# Designing a minibinder against Cmr5

The target is the CRISPR type III-B/RAMP module-associated protein Cmr5 from Clostridiaceae.

Target sequence: MPNNAQIIEKVNELIELCNKNGYWQRRNKVGSSNIRGVASAIQNAECFKEVELYIKYKEAKRNGWDERIGTVTFANKILNHLNYLTNNIQEEKEKLQIASKYFGYLYWAVYTYNKD

Starting binder sequence: MIKLSEKEIKTLESAYGKTPEEYLNEVRDAIRSAGGDNEKAAKEVKKLAKEYGVPPPDLMSIFLKVLLEISSQ

Predicted starting complex, target first:
């Protein structure tokens, strides 16, 4: 099980890549509400494959999930991080906990950007 | 120890009325006083950033780095 610091490090990698590529200035960037929605879906998921499929579904609907940040899309970078963090995990419950923590930290970071 | 990029340091040096270390200490205080309530901490950090003119993209990374520091203790 990765510790919280390892999960936070991956979330920060995503944020730094987005910053480098001007992602947050785009009209179609993913907002905190959209992140919260995925976090909610993870809580209802029975296996990690459902999380992967839901993120791919979000990418197919566009709305910033399909925006490129360098050589990858926003959605694909997240999937790469989740697969990296879960690579040696057997239990679906543990994989879902990792995904939930990742999106929790991401929500926190993106919330600080929102202008509400 | 927080490892800030050169860009992040310049961002904080441009912040109105604060040194980088003063701003980081206020972020640390906000996260610790929130007592594990992540939404409360994010709300306070956002309020601080508005008050001192820290641009939101750099705020996200700085926030996560401080959170990482606290999580490692």
């Amino acid at each position: 099980m990765p510790n919280n610091a390892q999960i936070i490090e991956k979330v920060n990698e995503l944020i730094e890549l987005c910053n480098k590529n001007g992602y947050w200035q785009r009209r179609n960037k993913v907002g905190s509400s959209n992140i919260r929605g995925v976090a909610s879906a993870i809580q209802n998921a029975e296996c990690f494959k459902e999380v992967e499929l839901y993120i791919k579904y979000k990418e197919a609907k566009r709305n910033g999930w399909d925006e490129r940040i360098g050589t990858v899309t926003f959605a694909n970078k997240i999937l790469n991080h989740l697969n990296y963090l879960t690579n040696n995990i057997q239990e679906e419950k543990e994989k879902l906990q990792i995904a939930s923590k990742y999106f929790g930290y991401l929500y926190w970071a993106v919330y600080t950007y929102n202008k509400d | 120890m927080i490892k800030l990029s050169e860009k992040e340091i310049k961002t904080l040096e441009s912040a109105y009325g604060k040194t980088p270390e003063e701003y980081l200490n206020e972020v640390r205080d906000a996260i610790r006083s929130a007592g594990g309530d992540n939404e409360k901490a994010a709300k306070e950090v956002k309020k601080l950033a508005k008050e001192y003119g820290v641009p939101p993209p750099d705020l996200m990374s700085i926030f996560l780095k401080v959170l990482l520091e606290i999580s490692s203790q």

All structures and binding outcomes here are computed predictions, not laboratory measurements.

## The contact faces of binder helices 3 and 4

What does Glu39→Gln + Ala42→Leu + Val45→Tyr do to helix 3 of the starting binder, our reference?

Result: The modelled interaction gets far weaker, and the mutant has no reliable placement. In the reference, Ala42 rests against target Trp108, Glu39 grazes that ring, and Val45 makes no steady contact. Larger side chains may crowd this face, but no single mutation can be blamed.

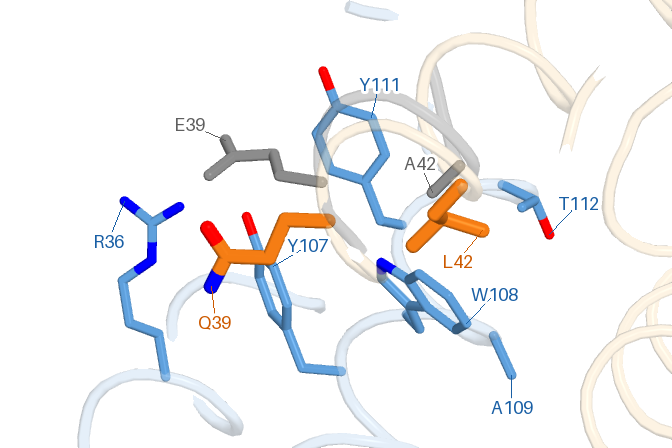
Ala42→Leu and Glu39→Gln are laid onto the reference pose, with old side chains gray, new ones orange and target residues, including Trp108 and Tyr111, blue. These views use one predicted model apiece and draw its polar contacts as dashes; a bond that most other predictions lack is treated as absent in the text.

How does Leu67→Asn fare in helix 4?

Result: We expect a far weaker binder. Leu67 lies against target Ile8 and Tyr105, whereas the mutant finds no convincing fit. A polar amide is probably a poor partner for these hydrophobic surfaces.

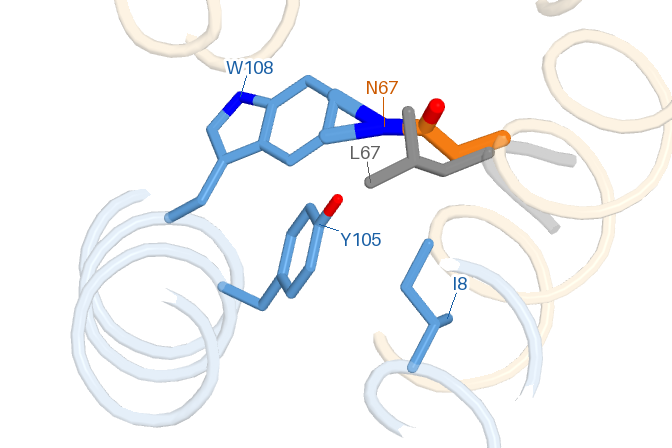
Leu67→Asn is shown with target Ile8, Tyr105 and Trp108.

What about Glu39→Asp + Asp58→Ala + Met60→Ile, spanning both helices?

Result: This mutant is far inferior by the score, and its position is uncertain. Both original acidic residues only brush the target, while Met60 nestles among target Ile15, Trp24, Ala109, Val110 and Tyr113. Branched isoleucine may fit that pocket badly, though its effect is not isolated.

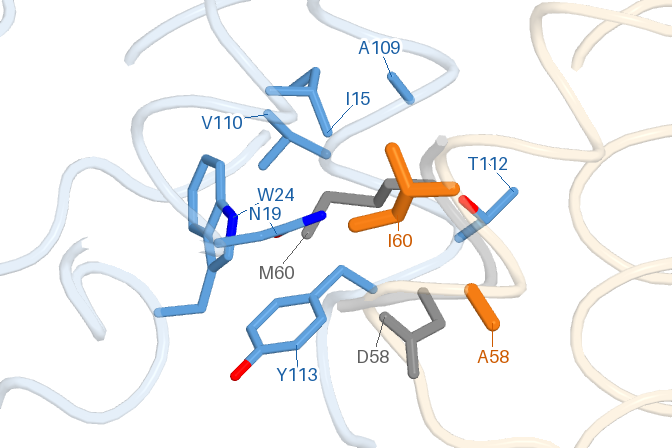
Met60→Ile and Asp58→Ala appear near target Ile15, Asn19, Trp24 and Tyr113.

What happens when Leu64→Tyr puts a ring midway along helix 4?

Result: It is predicted to destabilize the complex severely, leaving no trustworthy arrangement. Leu64 sits among target Ile8, Val11, Asn12, Ile15 and Ala109, a site that likely lacks room for a ring and its hydroxyl.

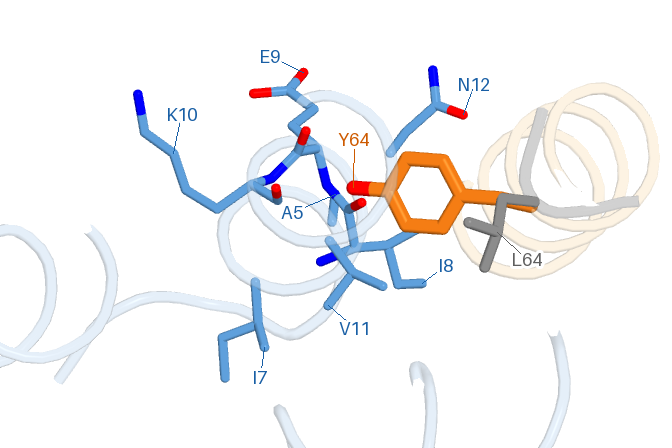
Leu64→Tyr is overlaid on the reference pose beside target Ile8, Val11 and Asn12.

And Ser72→Asn, near the end of that helix?

Result: The modelled interaction gets stronger, and this mutant becomes the reference. Both serine and asparagine only skim target Ala5, so the contacts do not explain the gain.

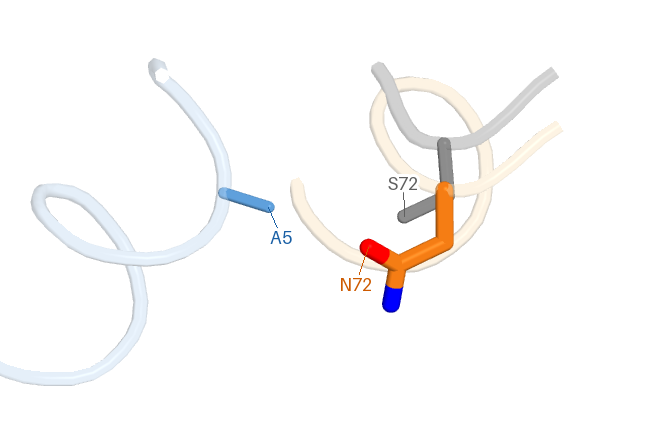
Ser72→Asn is shown beside target Ala5.

## Around target Trp108 and Thr112

What follows from Asn38→Thr in helix 3?

Result: Predicted binding is about the same, so Asn38 stays. Threonine keeps the contact with target Trp108 and adds Tyr105, while binder Glu39 settles against Trp108. Extra contacts need not bring a benefit.

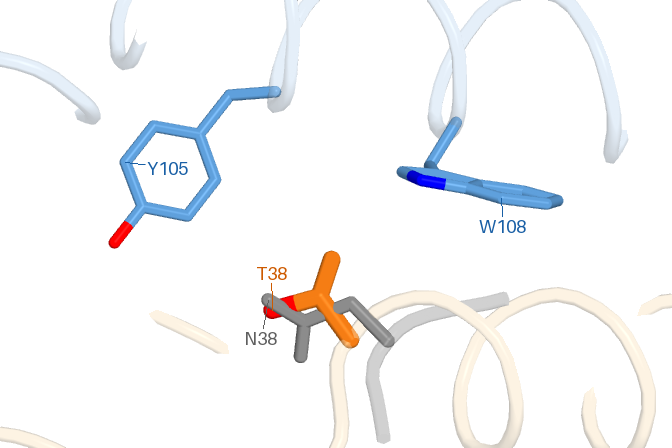
Asn38→Thr appears with target Tyr105 and Trp108.

How does Lys46→Leu + Leu67→Met compare with the reference?

Result: It is expected to be a far weaker binder and cannot be placed reliably. Lys46 touches target Thr112 and hydrogen-bonds to the backbone of Asn114, a bond that leucine's side chain cannot make. Leu67's packing against target Ile8 and Tyr105 is also at stake, so either mutation could contribute.

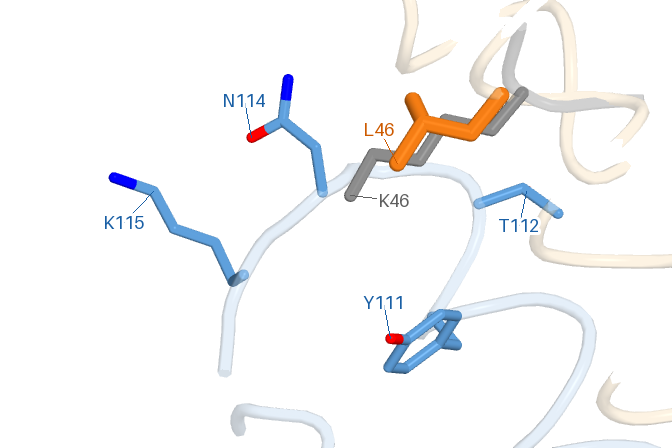
Lys46→Leu is drawn with target Tyr111, Thr112 and Asn114.

What would you predict for Phe63→Tyr + Leu64→Met + Asn72→Ile in helix 4?

Result: The modelled interaction gets much weaker, with no clear binding geometry. Phe63 covers target Trp108, Ala109 and Thr112, Leu64 fills the neighbouring site, and Asn72 is peripheral. A buried hydroxyl or reshaped core packing could be responsible.

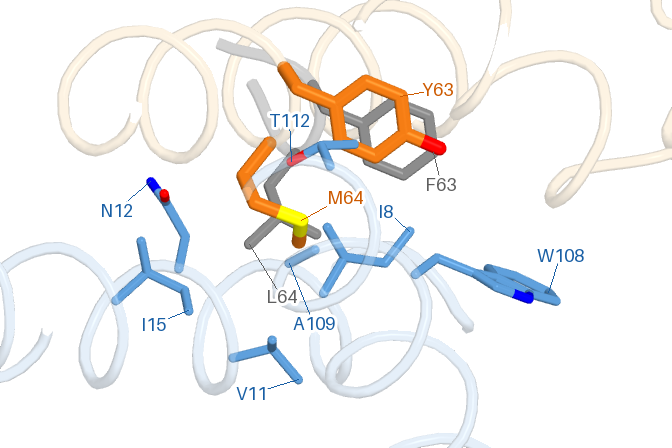
Leu64→Met and Phe63→Tyr appear among target Ile8, Ile15, Trp108 and Thr112.

Where does Ala42→Ile + Leu59→Lys take us?

Result: The pair is predicted to destabilize the complex greatly, and no dependable structure emerges. Ala42 meets target Trp108, and Leu59, in helix 4, meets target Thr112. Bulk at the first site and charge at the second are both plausible causes.

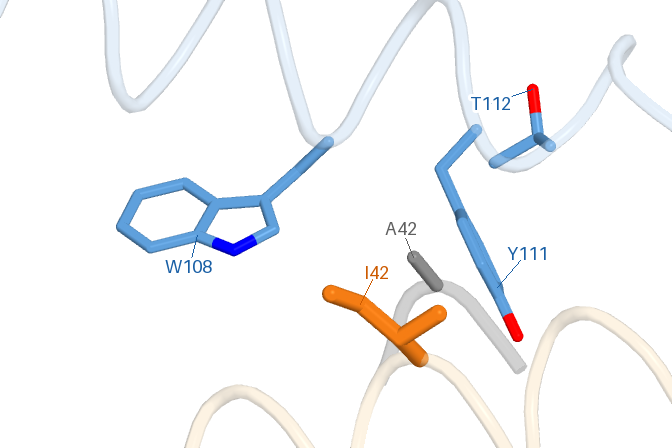
Ala42→Ile is superimposed on the reference pose near target Trp108, Tyr111 and Thr112.

## The ends of helix 4 and the region around target Tyr113

What does Leu68→Phe + Ser71→Lys do toward the binder's C terminus?

Result: The mutant is far inferior by the score, with its docking unresolved. Leu68 contacts target Ala5 and Glu9, while Ser71 hardly reaches target Ala5 and Ile8. The larger replacements may keep the helices from lying together.

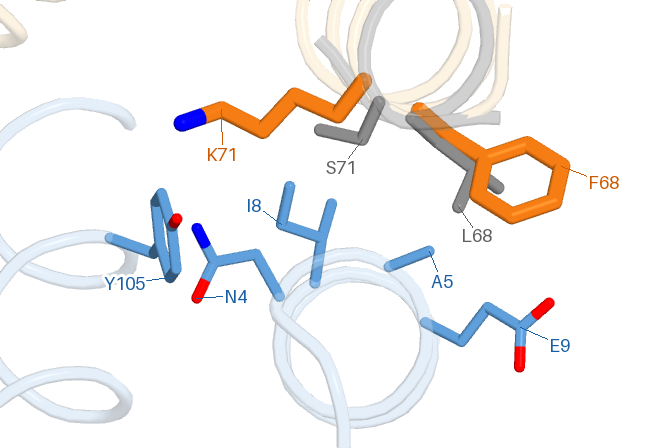
Leu68→Phe and Ser71→Lys are laid onto the reference pose by target Ala5, Ile8 and Glu9.

At the start of helix 4, what about Pro56→Tyr + Pro57→Val?

Result: A much weaker binder is expected, with no settled orientation. Both prolines lean on target Tyr113. Pro57 also touches target Trp24, and its backbone hydrogen-bonds to target Asn19. The rigid proline rings may hold this end in shape.

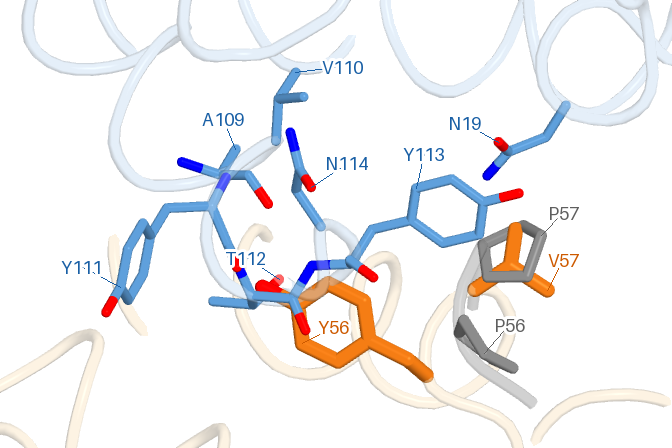
Pro56→Tyr and Pro57→Val are overlaid on the reference pose near target Asn19 and Tyr113.

What happens when Met60→Leu exchanges one hydrophobic side chain for another?

Result: The modelled interaction gets weaker. Leucine touches the same pocket residues, but nearby contacts shift. Binder Pro56 leaves target Tyr113, Leu59 leaves target Thr112, and Pro57 loses its hydrogen bond to target Asn19. New contacts, Pro57 with target Gln25 and Leu64 with target Tyr105, apparently do not compensate. Unbranched methionine probably seats the helix better.

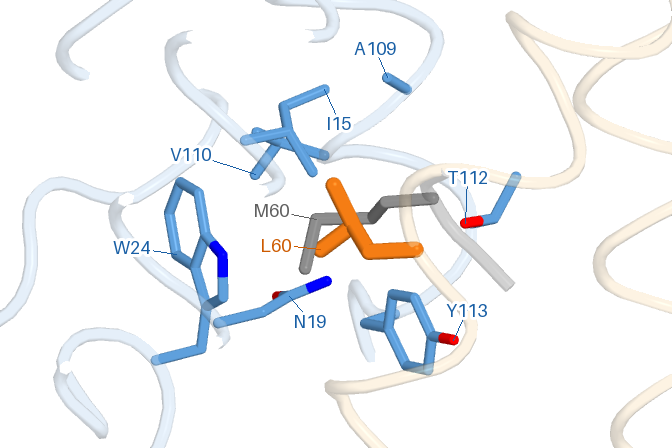
Met60→Leu is shown among target Ile15, Trp24, Ala109, Val110 and Tyr113.

How does helix 3 respond to Asn38→Lys + Lys46→Thr?

Result: The mutations are predicted to destabilize the complex sharply, and the new contacts cannot be trusted. Threonine is probably too short to reproduce Lys46's bond to target Asn114, but replacing Asn38 beside target Trp108 may also matter.

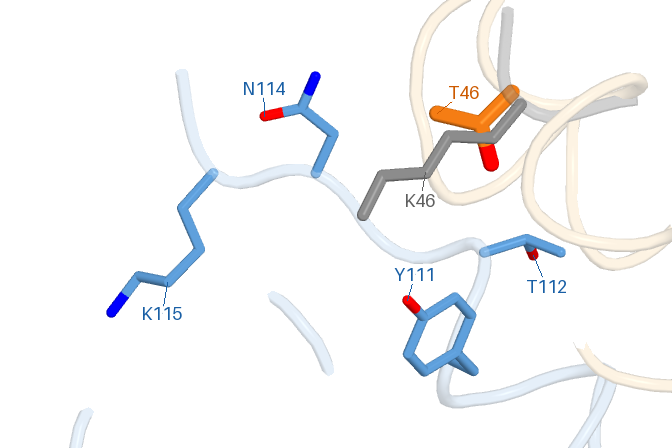
Lys46→Thr appears beside target Tyr111, Thr112 and Asn114.

What if two earlier mutations are paired as Pro57→Val + Leu67→Met?

Result: This mutant is inferior by the score. Val57 keeps target Tyr113 but loses Trp24 and the Asn19 hydrogen bond; Met67 keeps target Tyr105 but loses Ile8. Elsewhere, binder Ala42 gains target Tyr111 and Lys50 forms a salt bridge with target Asp116, while Leu59 and Phe63 lose packing. The milder decline suggests that Pro56→Tyr and Lys46→Leu contributed to the earlier, larger ones.

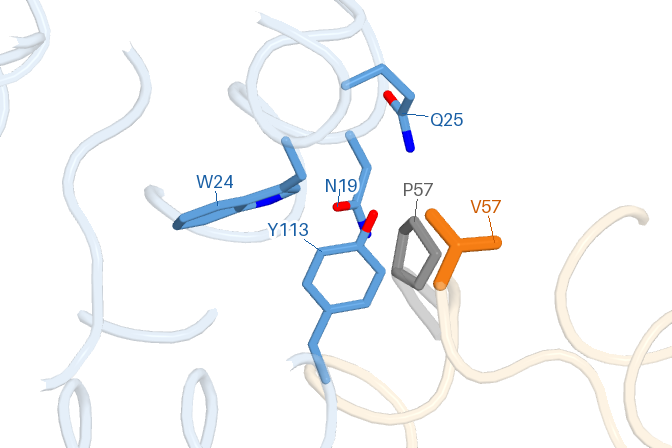
Pro57→Val is drawn with target Asn19, Trp24, Gln25 and Tyr113.

## The rim and the neighbouring core

What do you expect from Glu39→Gln + Leu68→Ala?

Result: The pair is predicted to stabilize the complex, and the mutant becomes the reference. Where Glu39 only grazes the target, Gln39 lies against target Trp108 and hydrogen-bonds to it. Ala68 keeps target Ala5 and trades Glu9 for Ile8. The neutral amide, the smaller side chain or both may help.

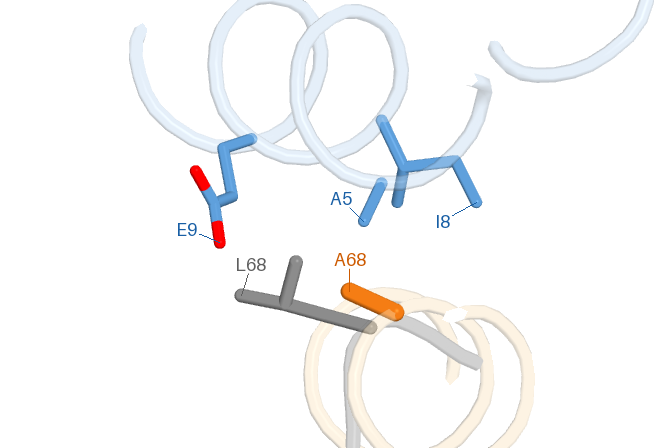
Leu68→Ala is shown with target Ala5, Ile8 and Glu9.

On this background, how does Pro57→Leu + Leu64→Phe fare?

Result: The modelled interaction gets far weaker, and no credible complex forms. Like tyrosine earlier, phenylalanine may overfill the site by target Val11 and Ile15. Losing the proline beside target Asn19 and Tyr113 could also contribute.

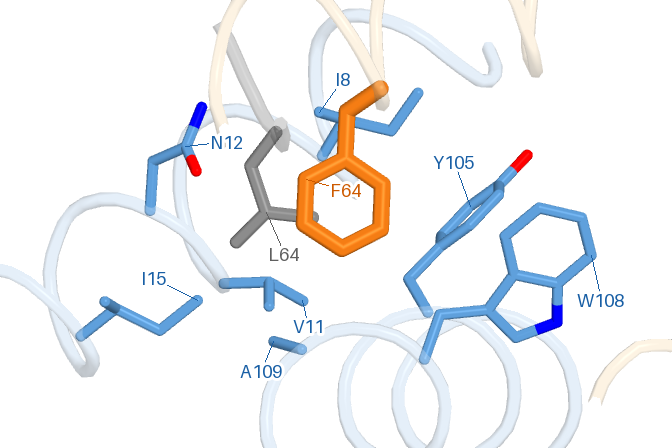
Leu64→Phe appears among target Ile8, Val11, Asn12, Ile15 and Ala109.

What does shifting a side-chain branch with Leu59→Ile do?

Result: The mutant is about level by the score, and the reference stays. Leucine's packing against target Thr112 fades to a light touch, suggesting that this contact contributes little.

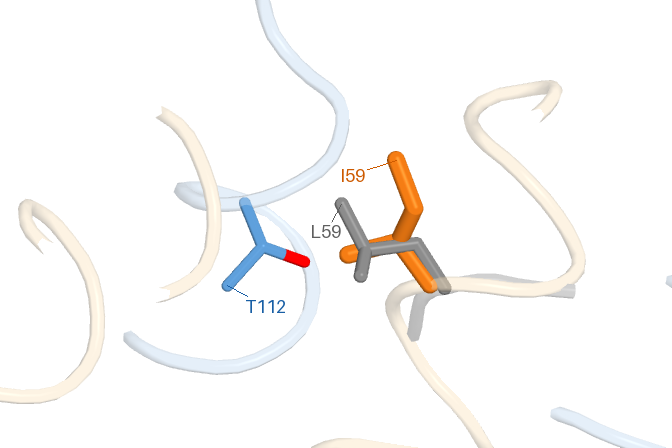
Leu59→Ile is shown beside target Thr112.

What comes of Glu8→Thr + Leu59→Ala + Ser71→Asn?

Result: We expect a stronger binder, and all three mutations are kept. Thr8, in binder helix 1, removes a negative charge near target Glu16. Ala59 scarcely reaches target Thr112, while Asn71 extends serine's contact with target Ala5 to Asn4 and Ile8. Binder Ala42 and Val45 gain target Tyr111 and Thr112, respectively, Lys46 rearranges its hydrogen bonding, and Ala68 loses target Ala5. Reduced repulsion and broader packing are plausible reasons, but neither is isolated.

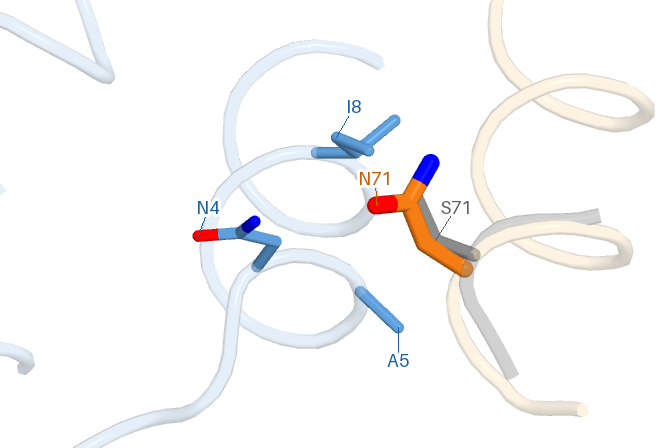
Ser71→Asn is drawn with target Asn4, Ala5 and Ile8.

## The whole interface

This last mutant is the best overall, far superior to the start by the score and with a confidently predicted interface. It carries Glu8→Thr + Glu39→Gln + Leu59→Ala + Leu68→Ala + Ser71→Asn + Ser72→Asn.

Final binder sequence: MIKLSEKTIKTLESAYGKTPEEYLNEVRDAIRSAGGDNQKAAKEVKKLAKEYGVPPPDAMSIFLKVLAEINNQ

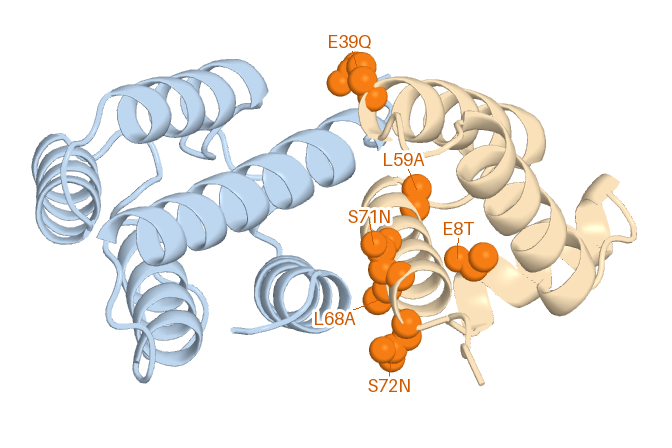
The final complex shows the target in pale blue, the binder in pale orange and side chains that differ from the start as orange spheres.

So what does Cmr5 want from a binder? The predictions favor a closely fitted hydrophobic face on helix 4: flexible Met60 in the pocket by target Trp24, aliphatic Leu64 by target Val11 and Ile15, and Leu67 against target Ile8 and Tyr105. The best design also keeps Phe63 and small Ala42 against target Trp108, both prolines against target Tyr113, and long Lys46 reaching the target backbone. Binder Ser61 and Lys65 make polar contacts with target Glu16, although neither is tested by mutation.

At the rim, the predictions favor small or neutral polar residues: Asn72 on its own, and Gln39, Ala68, Thr8, Ala59 and Asn71 within combinations. They argue directly against leucine at binder position 60, tyrosine at 64 and asparagine at 67. Less certainly, since the mutations come in groups, they favor avoiding extra bulk at 42 and 68 and leaving Lys46, Pro56 and Pro57 in place.